The starting design was a helical minibinder of 67 residues, set against a DUF3006 domain-containing protein from Marinilactibacillus. All structures and binding effects described here came from prediction and are best read as plausible estimates, since nothing was measured.

Target sequence: MKVVFESLENNLAKLVPDSKSDEIIVRKEMLPKGCKIGDVLEIEQSDKDAEVSVKILRSETKKRFQANKEKRQRLLKRKH

Starting binder sequence: PFEEAIKILEEAREALKKGRKNEAKEKVYEVFDKYLKSEDFIEHLGSPGVELILDELEKILDELESQ

The binder lay mainly along a helix near the end of the target chain. From its second helix, Y29 reached target K79 and H80, F32 and K37 covered the leucine pair L75 and L76, and the backbone of L36 hydrogen-bonded to R72. Binder F41 and I42, in the third helix, also rested on R72, and L45 in the following loop lay against target F65, N68 and K69.

The binder's fourth helix began with P48, which sat on the target's strand residues V4, E6 and V16. It then ran along the target helix with L54, L57 and L61, while its acidic residues formed salt bridges: E51 with target R64, D55 and E58 with K71, and D62 and E65 with R78. This design was the first reference, and each variant was built on, and compared with, the best design up to that point.

The first variant combined F32L in the second helix with E51Y in the fourth, and its predicted binding was weaker. The leucine still lay on target L75 and L76, while the tyrosine exchanged a salt bridge with R64 for packing against R64 and N68. Nearby, binder G46 lost its backbone hydrogen bond to R64 and L54 lost touch with L75, although L36 gained packing on R72 and L75. This variant alone could not show which replacement was responsible, and the reference was kept.

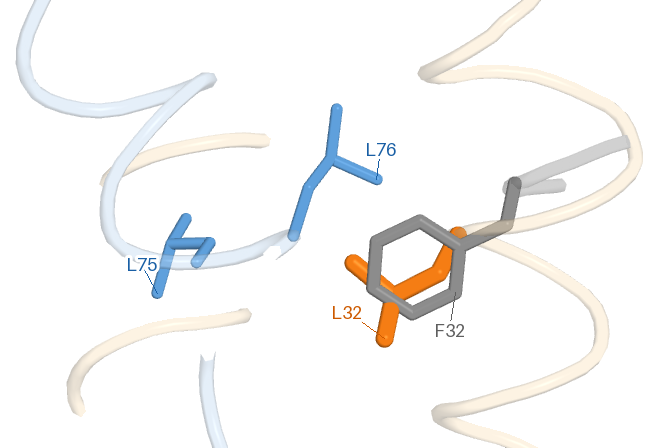
F32L beside target L75 and L76, with the old side chain in gray, the new one in orange and target residues in blue. Throughout, dashed lines are the polar contacts of just the one model drawn; the text counts only contacts that most of the models share.

D55L, in the fourth helix, left predicted binding unchanged. The aspartate had paired with target K71, whereas the uncharged leucine only grazed it. That salt bridge appeared dispensable, perhaps because binder E58 offered the same lysine another partner.

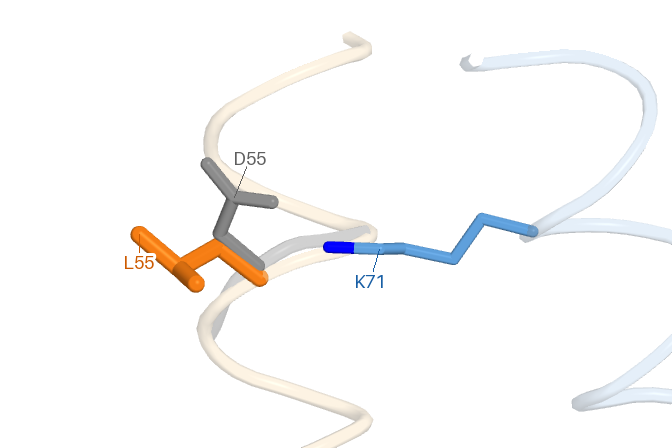
D55L next to target K71.

Making D55N and E58Q together gave a variant that scored level with the reference in silico. Both salt bridges to target K71 disappeared, but N55 hydrogen-bonded to the lysine and Q58 kept the packing on L75. Neutral amides thus seemed to serve as well as the acids, as can happen where charge pairs compete with water.

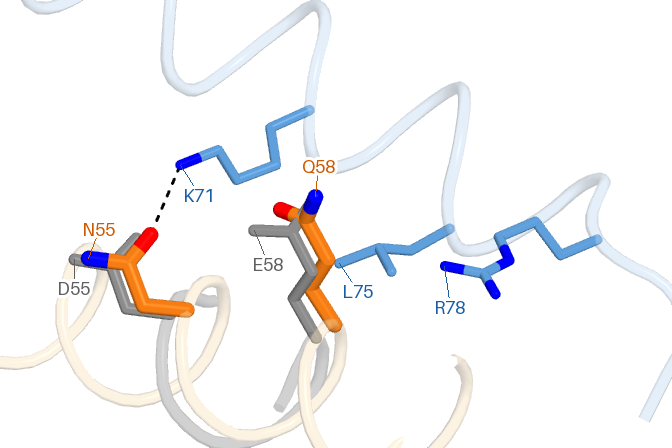
D55N and E58Q with target K71, L75 and R78.

With E58W, predicted binding was again about the same. The tryptophan gave up the bridge to target K71 and spread across R74, L75 and R78, and binder L36, L45 and E51 picked up packing elsewhere on the target helix. Position 58 evidently had room for a large ring, but the extra contact brought no net benefit, and the replacement was not kept.

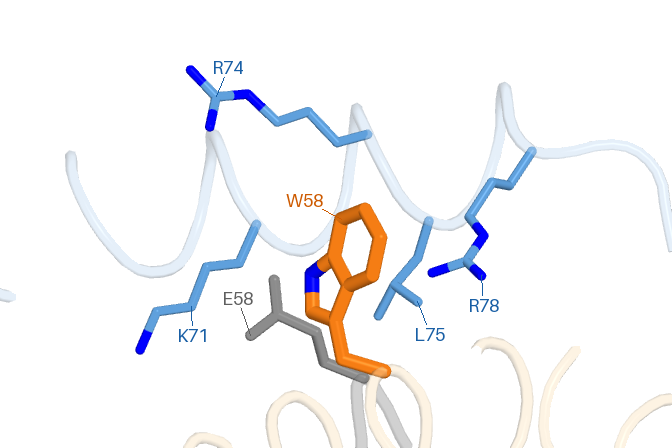
E58W among target K71, R74, L75 and R78.

L45A, in the loop before the fourth helix, reduced predicted binding. Leucine had packed against target F65, N68 and K69, whereas alanine reached only F65, though the backbone hydrogen bond to N68 survived. Binder P48 also lost contact with target E6. The fit of the leucine side chain probably mattered both locally and for seating the residues just after it.

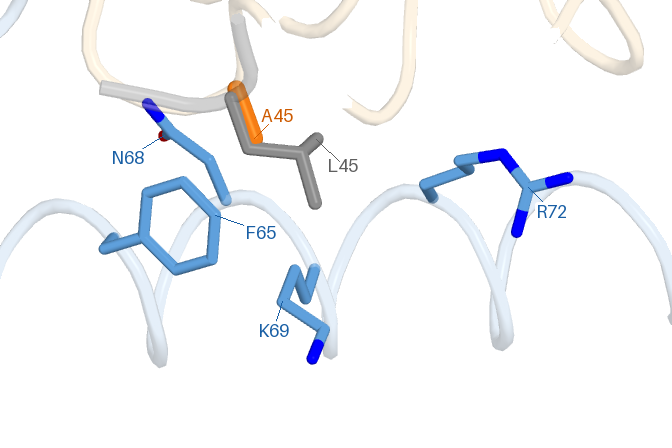
L45A facing target F65, N68, K69 and R72.

The pair L61E and E65L, toward the end of the fourth helix, made no appreciable difference to predicted binding. The new E61 both packed on target R78 and formed a salt bridge with it, while L65 lost its bridge and hardly reached the arginine. In effect the acid had moved one helical turn, which may explain the even result. The starting design remained the reference.

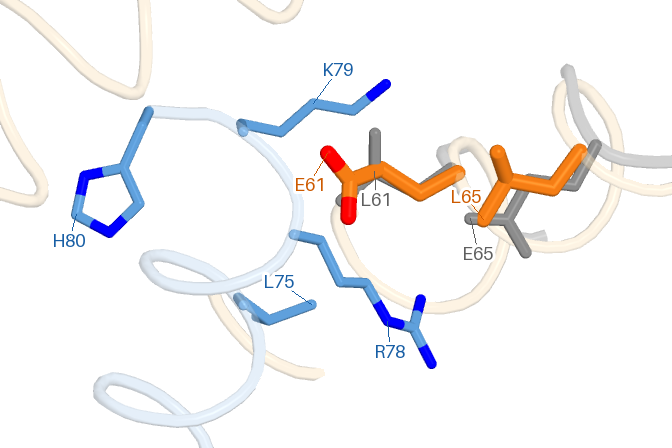
L61E and E65L near target L75, R78, K79 and H80.

L45N underperformed the reference in silico. Like alanine, asparagine kept the contact with target F65 and the backbone bond to N68 but lost the packing on N68 and K69. Binder V50 came against N68, while G46 lost its bond to R64 and P48 again left E6. A polar side chain of roughly leucine's size was apparently no substitute for it.

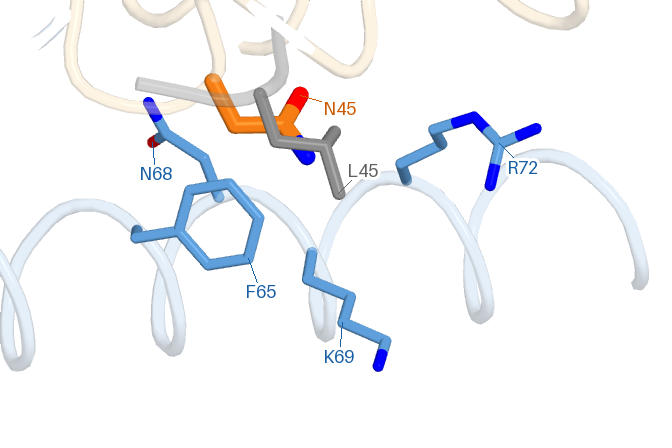
L45N with target F65, N68, K69 and R72.

Predicted binding was also weaker with L45Y. Tyrosine kept all of leucine's contacts and added packing and a hydrogen bond to target R72. However, binder G46 lost its bond to R64, and P48 came away from both E6 and V16. Smaller, polar and larger residues at position 45 had all loosened P48, which suggested that leucine's particular shape let the binder meet the target's helix and strands at once.

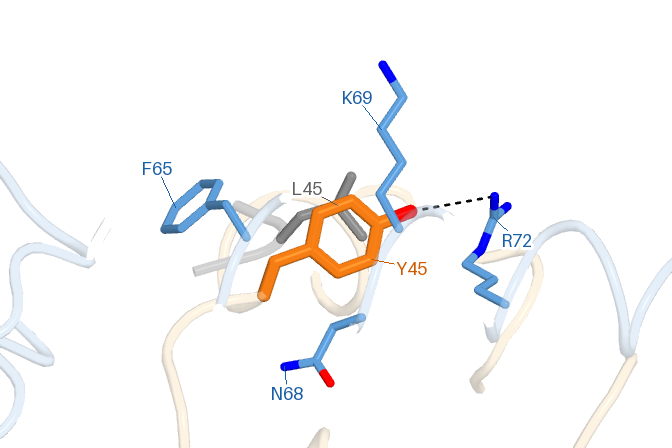
L45Y against target F65, N68, K69 and R72.

F32L on its own scored about the same as the reference in the predictions. This time the leucine moved from target L75 and L76 to H80, and binder L36 came onto L75, possibly compensating. Binder H44 and L45 also gained contacts with target I37 and R72, respectively. Since F32L was tolerated alone, the loss in the first variant probably came from E51Y or from the combination.

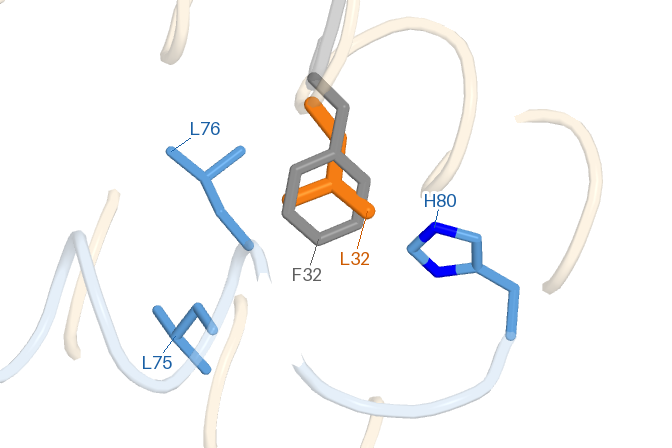
F32L with target L75, L76 and H80.

Replacing leucine with phenylalanine in the fourth helix, L54F, weakened predicted binding. The ring touched the same target residues as before, N68, K71, R72 and L75. Around it, binder F41 lost its packing on R72 and E58 its packing on L75, despite new contacts from V50 to N68 and from E58 to R78. The site seemed to be well filled by leucine already, so that added bulk displaced its neighbors.

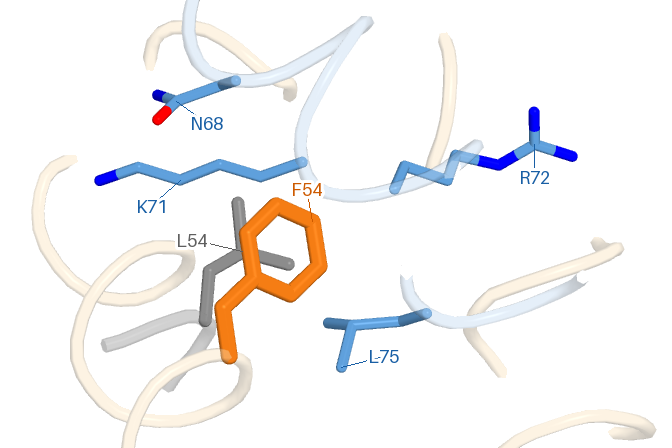
L54F surrounded by target N68, K71, R72 and L75.

P1M, at the binder's N-terminus, had no clear effect on predicted binding. The proline had made no consistent contact, and the methionine only brushed target E6. A flexible side chain at a chain end probably had little to hold it against the target, and the reference stayed as it was.

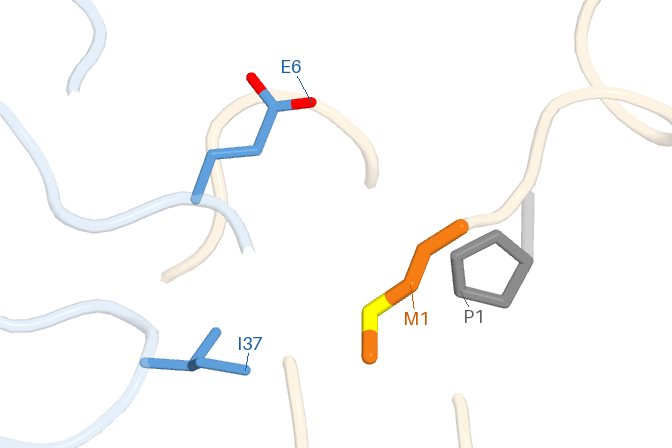
P1M with target E6 and I37.

S47I, in the loop leading into the fourth helix, improved predicted binding. Serine had made only glancing contact with target G38 and R64, whereas isoleucine packed on E6. Binder G49 gained a backbone hydrogen bond to E6, L45 gained packing on R72, and E51 came against N68. The branched nonpolar side chain may have settled the loop against the target's strand, since even a glutamate offers methylene groups to pack on. This variant became the reference.

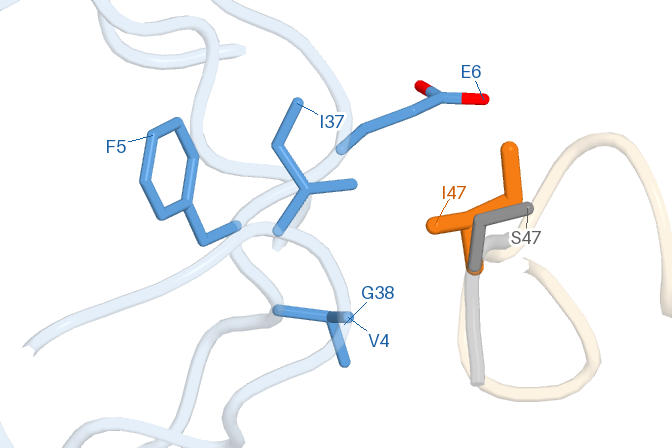
S47I near target V4, F5, E6, I37 and G38.

On that background, G49S and E51T, both near the start of the fourth helix, made predicted binding stronger. S49 kept the backbone hydrogen bond to target E6 and added another, as a hydroxyl is well suited to do with a carboxylate. T51 hydrogen-bonded to N68, where the glutamate had only packed. The salt bridge to R64 and the bond from binder G46 to R64 were both lost, so neither appeared essential. Short polar side chains seemed to suit this stretch, though the gain could not be assigned to either one. Both were carried into the new reference.

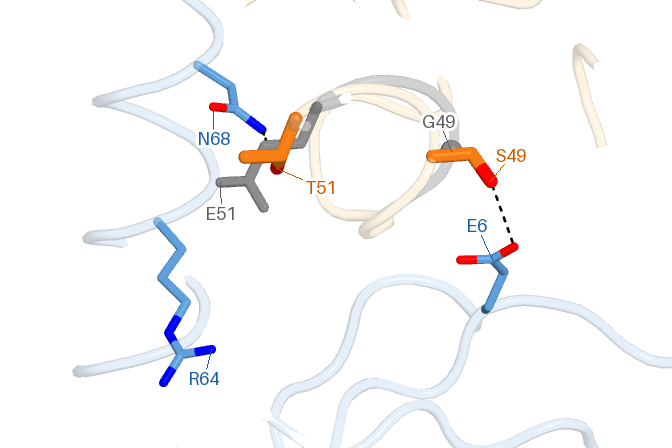
G49S and E51T with target E6, R64 and N68.

P48F, at the start of the fourth helix, scored far below that reference in silico. Phenylalanine still touched target V4 and V16 but no longer E6, and the disturbance spread widely. Binder L45 left F65, F41 left R72 and K37 left L76, while I42 shifted onto F65 and K69 and the backbone of K37 bonded to R72. Proline is compact and well suited to starting a helix, so the large ring probably altered both the local backbone and the way the binder sat. The proline was retained.

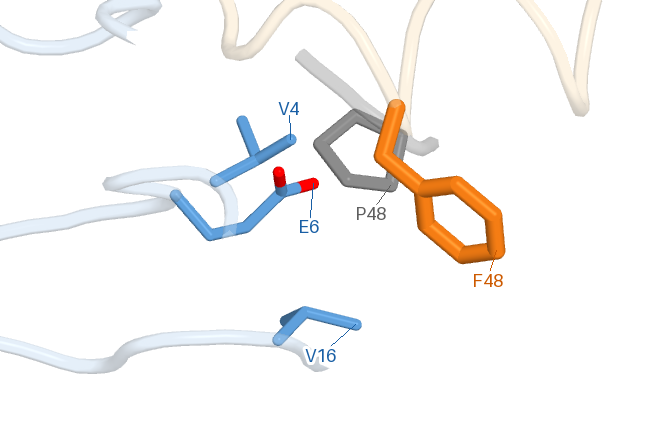
P48F over target V4, E6 and V16.

Predicted binding held steady when E58Q was made alone. The glutamine lost the salt bridge to target K71 and the packing on L75, keeping only faint contact with those residues and R78. This agreed with the earlier signs that position 58 contributed little, and the glutamate stayed.

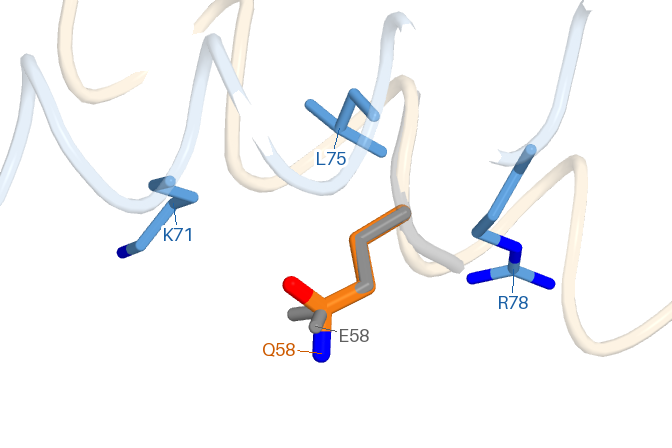
E58Q beside target K71, L75 and R78.

With Y29R in the second helix, the variant outperformed the reference in silico. Tyrosine had packed on target H80 and hydrogen-bonded to its backbone, and arginine kept only the hydrogen bond. The contacts did not explain the gain. The replacement was carried forward.

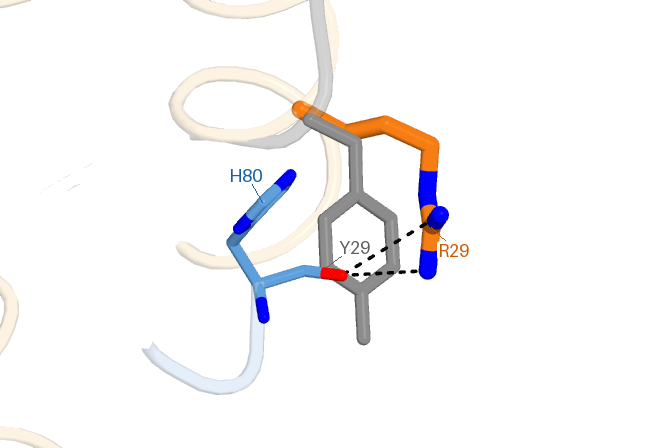
Y29R next to target H80.

That variant was the best overall, carrying Y29R, S47I, G49S and E51T. Its predicted binding was far stronger than that of the starting design, and its interface was modelled with confidence.

Final binder sequence: PFEEAIKILEEAREALKKGRKNEAKEKVREVFDKYLKSEDFIEHLGIPSVTLILDELEKILDELESQ

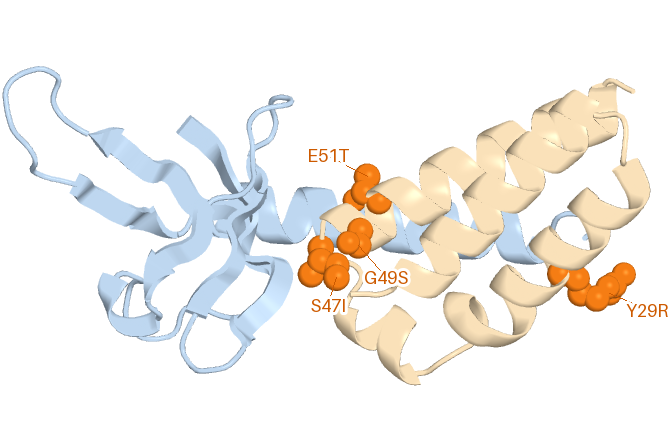
The whole final complex, with the target in pale blue, the binder in pale orange and the side chains that differ from the start as orange spheres.

For this target, the predictions favored a binder that held both the helix from F65 to L76 and the strand patch of V4, E6 and V16. On the binder, that meant leucine at 45 against F65, N68 and K69, proline at 48 on the strands, and leucine at 54 among N68, K71, R72 and L75. They also favored isoleucine at 47 on target E6, the small hydroxyl pair S49 and T51 bonding to E6 and N68, and arginine at 29 by the backbone of H80. Binder F41, I42 and L57 supplied nonpolar packing in the final model but were never varied.

The predictions were largely indifferent to the replacements tried at binder positions 1, 55, 58, 61 and 65, and to leucine alone at 32, so the salt bridges to target K71 looked negotiable. They disfavored a smaller or polar residue at 45 and aromatic rings at 45, 48 and 54, most strongly at 48, with tyrosine at 51 also suspect. Around this core they favored side chains that fitted without shifting their neighbors, even over larger ones that touched more of the target.